A protein surface that mixes hydrophobic side chains with charged and polar ones poses a double problem. A binder has to cover the nonpolar groups closely while leaving the polar groups with partners or access to water. Such a surface, formed largely by helices, is the site here, on a RelE/ParE family toxin of a type II toxin-antitoxin system from Bacteroidota. The sequence shown may be one domain of that protein.

Target sequence: MRYKLIIQPEVFEDIQQGIDWYNSRQKGLGKRFFNAVQHEYKTLRVNPGFQVRYDEVKCLPVKKFPYMIHYYINEESKTVVIMGVINTYLNPSIWEKRTGKIN

The starting binder is a nanobody of 117 residues: QVQLQESGGGLVQAGGSLRLSCKASGITLSSYLTTWYRQAPGKERELVALIYPEGQTITVDSVKGRFTISRDNVQNTVYLEMNNLKPEDTAVYYCNAWNLDTDADYWGQGTQVTVSS

This is the structural model for those sequences.
């Protein structure tokens, strides 16, 4: 493995809410959502991206779901820190408060 | 050799309680994402609850408030406490352990839970 993943506490609630939402729309869809997120985690461990300069937060779309994984890379420790799994259509202020970008 | 062994299933009346255990050997569950799935006959396997290595838990809404997942690191065992059981909870319950860093993936053989009306 190239990078270690660290999952911030807020992400677990993001996943919980997503699973419950999709199960309420169709039985079994929560499992598919969860598996899609895990697939993107595998991608981030191997290839979290390339940059000459670090942004504080990067985004990766979750395939087939309207969600984005928000993360940053610590190259010194070879760690990817998952900050959020956020529905693309949610109010930006929730995301901004969590990441501190407006702060 | 890695083995996950589920136990604690059985026949119970509606409204009753069971505690399922998933005991691991050959791996340390505190390094794994541990998930309970269930499968009723003729239906797809479905997610029930999970616990991350860090101890955070997710429980699906259909069983939230009734089921609780937990881990005992000394016993190397993950539990599913099931309360207020309903006939629709009848299924084979499976334990899965998945390492987020190595992608190692292990399954138990399953334990039957039957809830009589």
């Amino acid at each position: 493995m190239r990078y270690k993943l660290i999952i911030q506490p807020e992400v677990f609630e993001d996943i919980q809410q997503g699973i419950d939402w999709y199960n309420s729309r169709q039985k079994g869809l929560g499992k598919r959502f969860f598996n899609a997120v895990q697939h993107e985690y595998k991608t981030l461990r191997v290839n979290p991206g390339f940059q000459v300069r670090y942004d504080e937060v990067k985004c990766l779309p979750v395939k087939k779901f309207p969600y984005m994984i928000h993360y940053y890379i610590n190259e010194e420790s070879k760690t990817v820190v998952i900050m959020g799994v956020i529905n693309t259509y949610l109010n930006p202020s929730i995301w901004e408060k969590r990441t501190g970008k407006i702060n | 050799q890695v083995q996950l062994q589920e136990s604690g299933g059985g026949l119970v009346q509606a409204g009753g309680s069971l505690r399922l255990s998933c005991k691991a050997s050959g791996i340390t569950l505190s390094s794994y994402l541990t998930t309970w799935y269930r499968q009723a006959p003729g239906k797809e396997r479905e997610l029930v609850a999970l616990i991350y290595p860090e101890g955070q838990t997710i429980t699906v809404d259909s069983v939230k408030g009734r089921f609780t997942i937990s881990r005992d690191n000394v016993q190397n065992t993950v539990y599913l406490e099931m309360n207020n059981l309903k006939p629709e909870d009848t299924a084979v319950y499976y334990c899965n352990a998945w390492n987020l860093d190595t992608d190692a993936d292990y399954w138990g053989q399953g334990t039957q839970v039957t809830v009589s009306s």

Residues are numbered sequentially along each chain, not by an antibody scheme. All structures and binding effects below are computed predictions, and none is an experimental measurement. Each trial mutates the binder and compares the result with the parent sequence, meaning the best design up to that point.

Trial 1 makes Thr59Leu in CDR2, and predicted binding is essentially unchanged. Both threonine and leucine form a backbone hydrogen bond to target Gln16, a link that needs no particular side chain. Binder Asp101 gains a backbone hydrogen bond to target Arg2, without evident benefit. The parent sequence keeps Thr59.

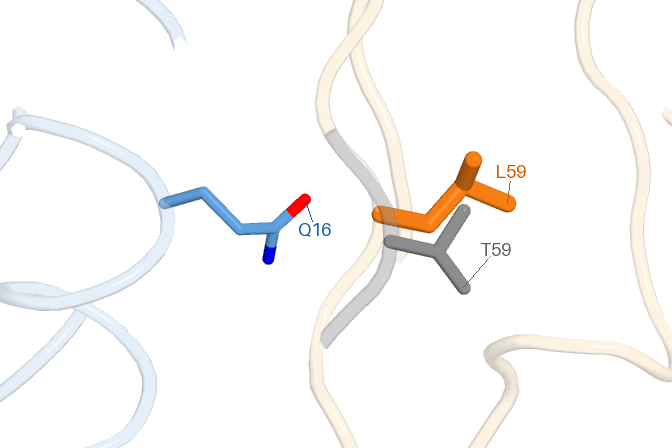
Thr59Leu beside target Gln16, with the old side chain in gray, the new one in orange and the target in blue. These views use one predicted model apiece and draw its polar contacts as dashes; the text follows the consensus of the predictions, so the two can differ.

In trial 2, Tyr52Thr+Leu100Phe is expected to be a much weaker binder. In the parent sequence, Tyr52 of CDR2 rests against target Ile7 and Phe12, while Leu100 of CDR3 makes a backbone hydrogen bond to target Arg45. The variant cannot be placed reliably on the target. Threonine may be too small to replace the aromatic ring, but either mutation could be responsible, and both are discarded.

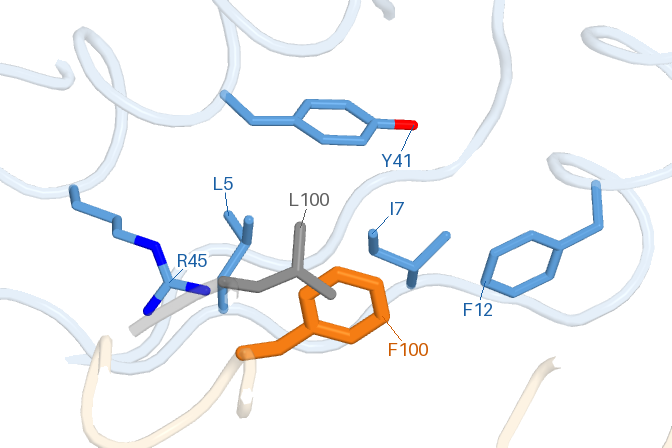
Leu100Phe with target Leu5, Ile7, Phe12, Tyr41 and Arg45.

Trial 3 tests Tyr52Arg+Asn99Arg, and predicted binding is sharply reduced. Asn99 in CDR3 only grazes target Arg45, and the variant's binding geometry is uncertain. One new arginine would bring charge to the nonpolar neighbors of Tyr52, and the other could be repelled by target Arg45. These possibilities cannot be separated, and neither mutation is kept.

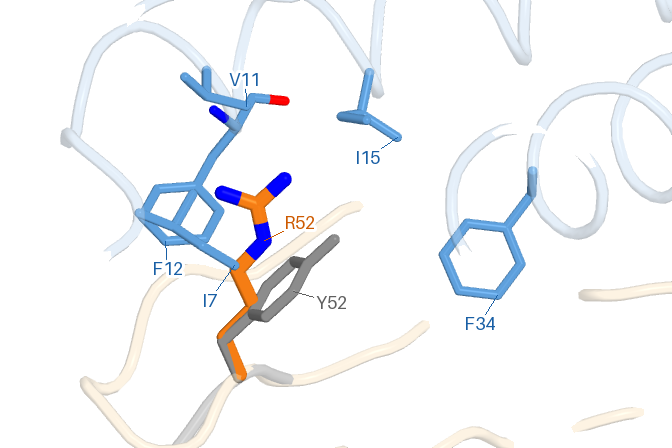
Tyr52Arg, laid onto the earlier design's pose, near target Ile7, Phe12, Ile15 and Phe34.

Leu50Lys+Asp101Glu, in trial 4, is expected to hurt badly. Leu50 of CDR2 lies against target Phe34, whereas Asp101 of CDR3 has only glancing contact with target Lys4, Leu5 and Arg45. No dependable complex emerges. Burying a lysine charge against a phenyl ring seems the likelier cost, though the longer acidic side chain may contribute. The parent sequence stands.

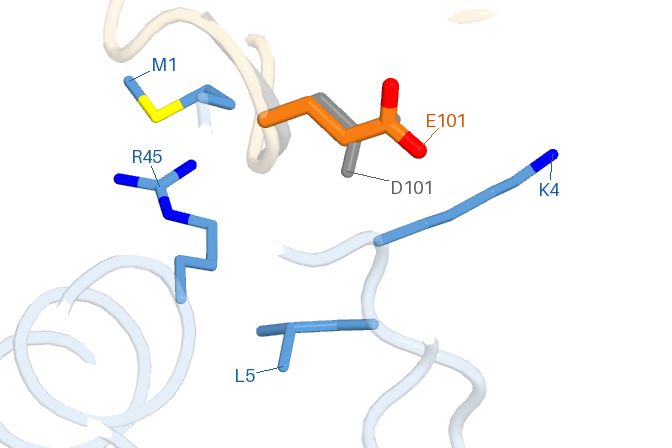
Asp101Glu, laid onto the earlier design's pose, near target Met1, Lys4, Leu5 and Arg45.

Trial 5 makes Leu50Met alone, which is expected to give a weaker binder. The leucine's contact with target Phe34 gives way to an uncertain placement of the whole nanobody. Methionine is also hydrophobic, but it is unbranched and more flexible, so this position probably selects for shape as well as nonpolar character. Leu50 is retained.

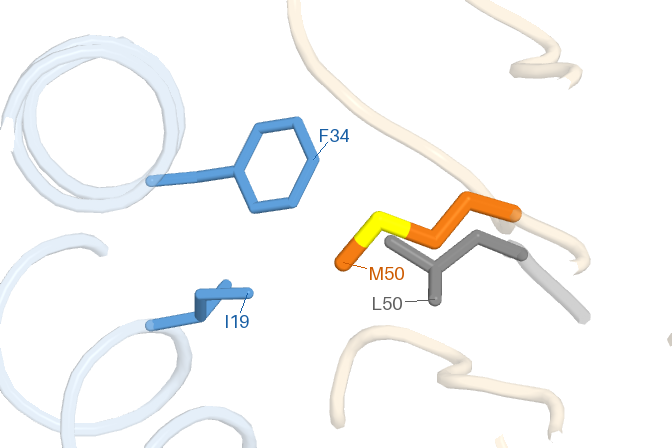
Leu50Met with target Ile19 and Phe34.

With Ile58Leu in trial 6, predicted binding is reduced. Ile58 in CDR2 fits against target Ile15 and Gln16, and the leucine variant has no well-defined docking arrangement. The two side chains are isomers, which suggests that the position of the branch matters against this helix. The mutation is dropped.

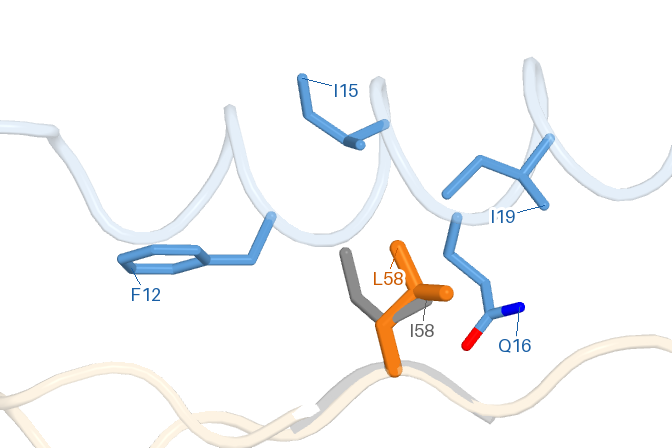
Ile58Leu, laid onto the earlier design's pose, beside target Phe12, Ile15, Gln16 and Ile19.

Trial 7 introduces Asn99Glu, which is expected neither to help nor to hurt appreciably. The asparagine's marginal contact with target Arg45 disappears, and the glutamate finds no lasting partner, although binder Leu100 now leans against that arginine. An opposite charge nearby evidently does not guarantee a salt bridge. The parent sequence keeps Asn99.

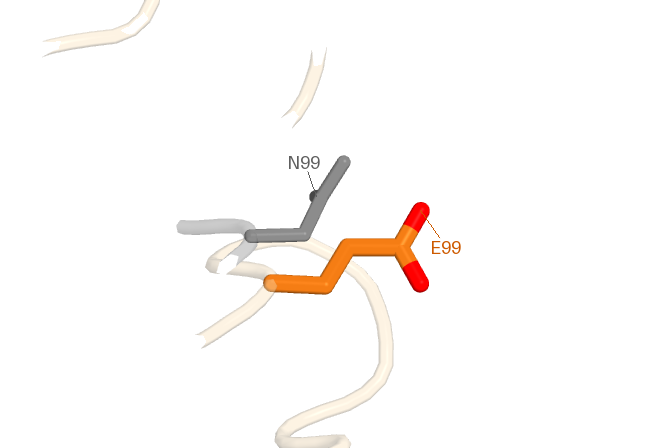
Asn99Glu, with no target residue close enough to be drawn.

For Leu33Phe+Tyr52Leu in trial 8, predicted binding is greatly reduced. Leu33 of CDR1 touches target Phe34, and Tyr52 covers target Ile7 and Phe12. The variant's position on the target is unresolved, even though both new residues are hydrophobic. Crowding at position 33, loss of the ring at position 52, or both could be the cause. Neither mutation is carried forward.

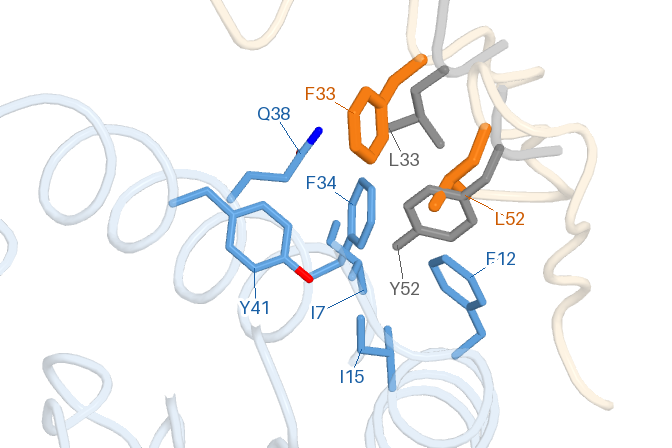
Leu33Phe+Tyr52Leu with target Ile7, Phe12, Ile15, Phe34, Gln38 and Tyr41.

Trial 9 makes Trp98Ile in CDR3, and the variant is expected to be a stronger binder. Tryptophan lies against target Gln38 and Lys42, whereas isoleucine has no persistent contact with the target. Elsewhere, Glu44 of the binder's framework gains a salt bridge to target Arg32. The local contacts do not explain the gain, although removing a bulky ring from polar surroundings may let the nanobody settle differently. Ile98 enters the parent sequence.

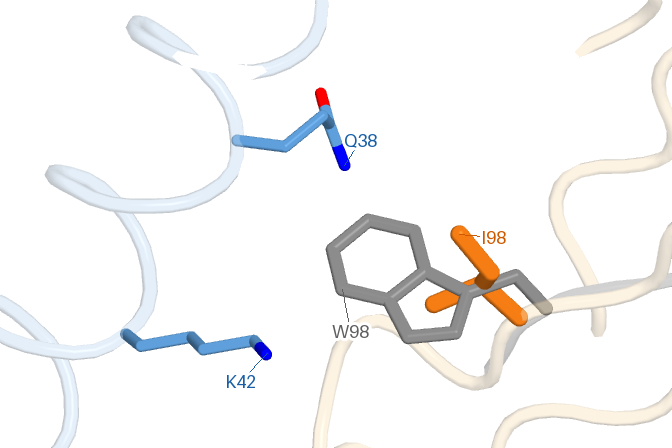
Trp98Ile with target Gln38 and Lys42.

In trial 10, Leu100Tyr is expected to help. Leucine offers a backbone hydrogen bond to target Arg45. Tyrosine preserves it, presses against target Leu5, Ile7, Gln38, Tyr41 and Arg45, and adds a hydrogen bond to target Gln38. Binder Ile58 also reaches target Ile19. A broad ring tipped with a hydroxyl appears well suited to a patch that is mostly nonpolar but has a polar edge. The parent sequence now carries Tyr100 along with Ile98.

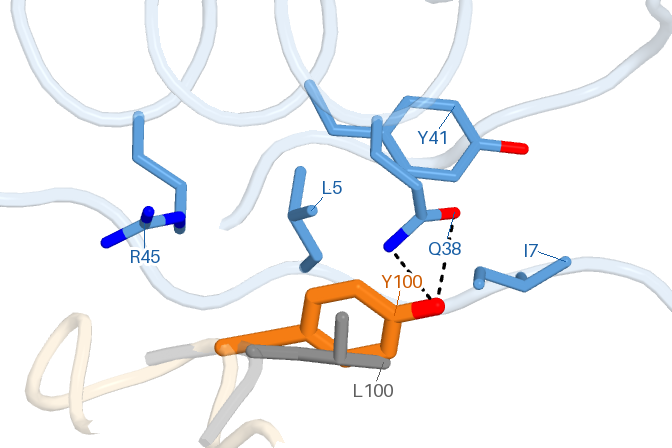
Leu100Tyr with target Leu5, Ile7, Gln38, Tyr41 and Arg45.

Trial 11 tests Asp103Asn in CDR3, and predicted binding is strongly reduced. Asp103, which paired with target Lys42 in the starting design, now forms salt bridges with target Arg2 and Arg45 in the parent sequence. Asparagine merely rests against target Lys42, and binder Ile58 loses its contact with target Ile19. Because the amide is almost the same size as the carboxylate, the missing charge is the probable cause. Asp103 stays.

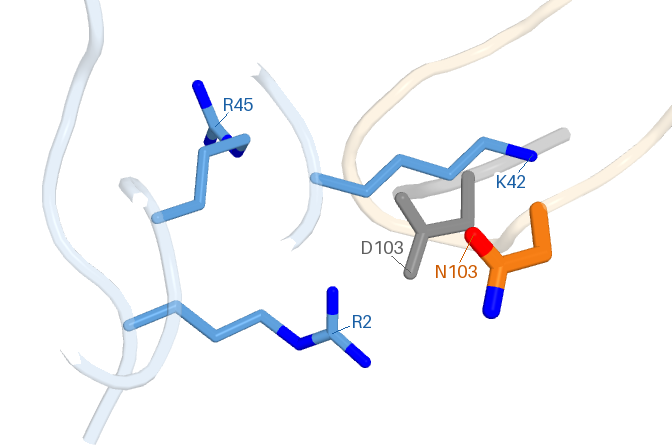
Asp103Asn with target Arg2, Lys42 and Arg45.

Thr34Ile+Thr59Ile is the pair in trial 12, and predicted binding is improved. Binder position 34 in CDR1 makes no sustained target contact with either side chain, and position 59 keeps its backbone hydrogen bond to target Gln16. Binder Leu33 even loses its contact with target Phe34, so the contacts do not account for the result. An effect within the nanobody's own fold is possible, but neither mutation can be credited alone. Both join the parent sequence.

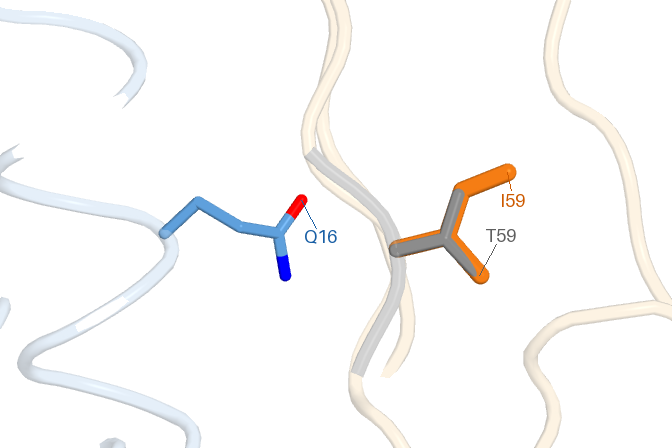
Thr59Ile beside target Gln16.

Trial 13 makes Ile58Met, which is expected to be a far weaker binder. Isoleucine spans target Ile15, Gln16 and Ile19, while methionine retains only Gln16. The losses spread, with binder Glu54 leaving target Phe12 and binder Tyr100 leaving target Leu5 and Ile7. Together with the leucine result, this suggests that isoleucine's compact, beta-branched shape helps seat the wider interface. Ile58 is kept.

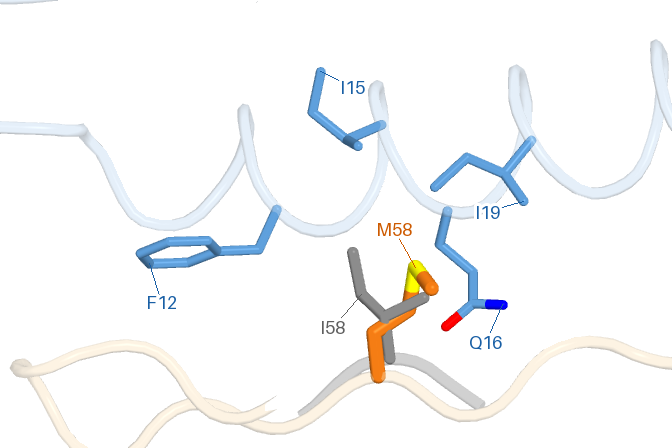
Ile58Met with target Phe12, Ile15, Gln16 and Ile19.

The reversion Tyr100Leu in trial 14 is expected to hurt. The backbone hydrogen bond to target Arg45 survives, but the contacts with target Leu5, Ile7, Gln38 and Tyr41 vanish, including the hydrogen bond to Gln38. Binder Leu33 regains target Phe34, while binder Glu54 loses target Phe12. The predicted advantage of tyrosine thus holds in this later background too, and the parent sequence retains it.

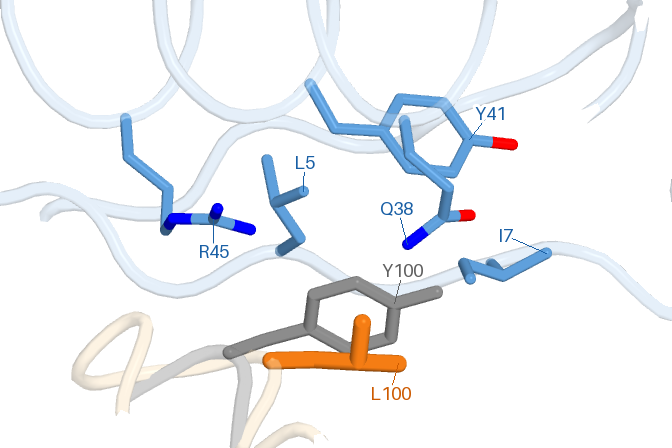
Tyr100Leu with target Leu5, Ile7, Gln38, Tyr41 and Arg45.

In trial 15, Ile58Arg, predicted binding is severely reduced. Where isoleucine sits against target Ile15, Gln16 and Ile19, arginine yields no trustworthy model of the complex. A long, charged side chain presumably fits poorly in a largely nonpolar spot where even leucine and methionine fall short. The parent sequence is unaltered.

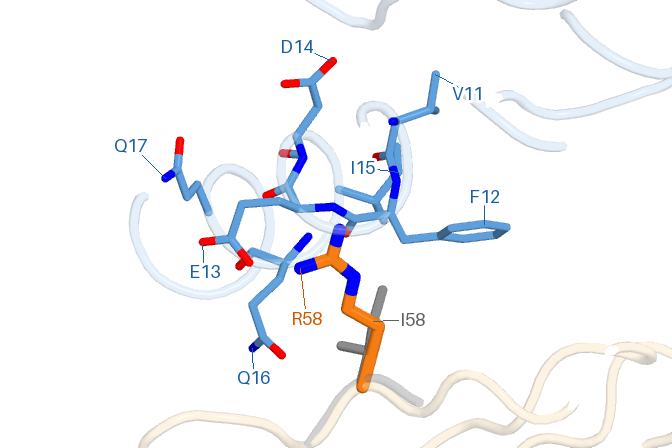
Ile58Arg, laid onto the earlier design's pose, beside the target stretch from Val11 to Gln17.

Trial 16 introduces Asp103Gln, and the variant is expected to be a much weaker binder. The salt bridges to target Arg2 and Arg45 give way to a faint contact with target Lys42, and binder Tyr100 slips off target Ile7. Binder Asp101 picks up a salt bridge to target Arg45 and binder Leu33 returns to target Phe34, but these do not compensate. Neutral amides of two lengths fare similarly, which points to a need for negative charge. Asp103 remains.

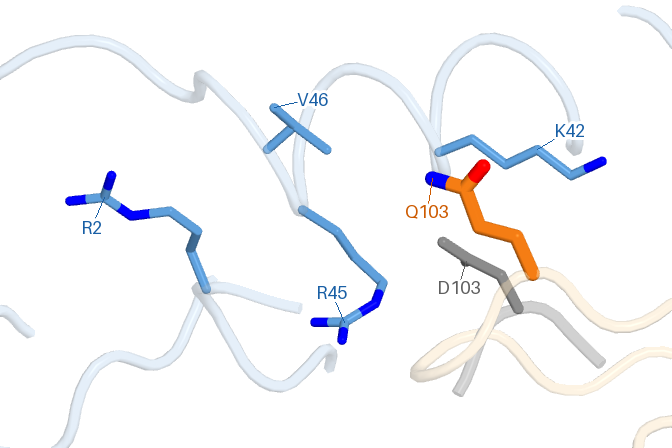
Asp103Gln with target Arg2, Lys42, Arg45 and Val46.

Tyr52Lys, in trial 17, is expected to hurt greatly. Tyrosine lies against target Phe12 in the parent sequence, and with lysine no clear binding mode is found. This single mutation shows that a change at position 52 can be enough for a large predicted loss. Loss of the aromatic ring would also fit the threonine, arginine and leucine results, although each of those came with another mutation. Tyr52 is retained.

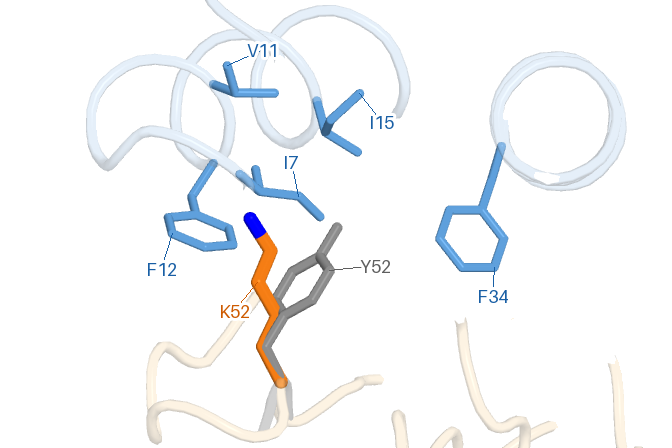
Tyr52Lys, laid onto the earlier design's pose, near target Ile7, Val11, Phe12, Ile15 and Phe34.

The best design overall is the one from trial 12, carrying Thr34Ile+Thr59Ile+Trp98Ile+Leu100Tyr. It is expected to be a far stronger binder than the starting nanobody, and its interface is modelled with confidence.

Final sequence: QVQLQESGGGLVQAGGSLRLSCKASGITLSSYLITWYRQAPGKERELVALIYPEGQTIIVDSVKGRFTISRDNVQNTVYLEMNNLKPEDTAVYYCNAINYDTDADYWGQGTQVTVSS

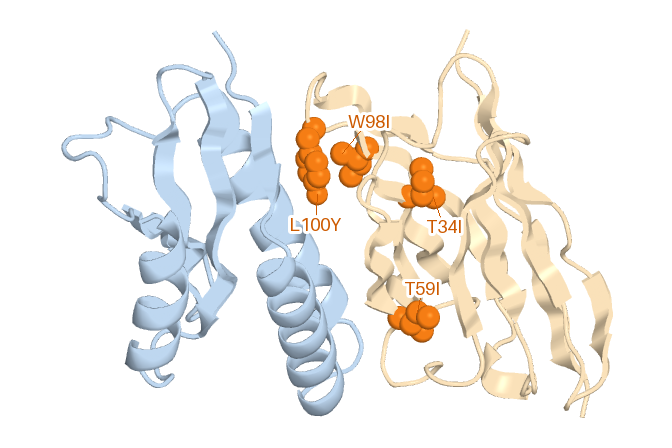
The whole final complex, with the target in pale blue, the binder in pale orange and the side chains that differ from the start as orange spheres.

Against this target, the predictions favor closely fitted side chains over the nonpolar surface. In the binder's CDR2, that means Leu50 against target Phe34, aromatic Tyr52 against target Phe12, and beta-branched Ile58 against target Ile15, Gln16 and Ile19. In CDR3, they favor Tyr100, which covers target Leu5, Ile7 and Tyr41 while hydrogen bonding to target Gln38, and negatively charged Asp103 facing target Arg2 and Arg45. Isoleucine is preferred to tryptophan at binder position 98, and the binder's Ile34 and Ile59 are favored as a pair, for reasons the contacts leave open.

The framework completes the modelled interface, though these positions are untested. Binder Leu47 meets target Ile19, Lys31 and Phe34, binder Tyr37 meets target Lys31, binder Glu44 pairs with target Lys31 and Arg32, and binder Lys64 pairs with target Asp20. The changes to avoid, according to the predictions, are positive charge at binder positions 52 and 58 and probably 50, a neutral amide at 103, a return to leucine at 100, and seemingly conservative hydrophobic swaps that alter the shape of Leu50 or Ile58.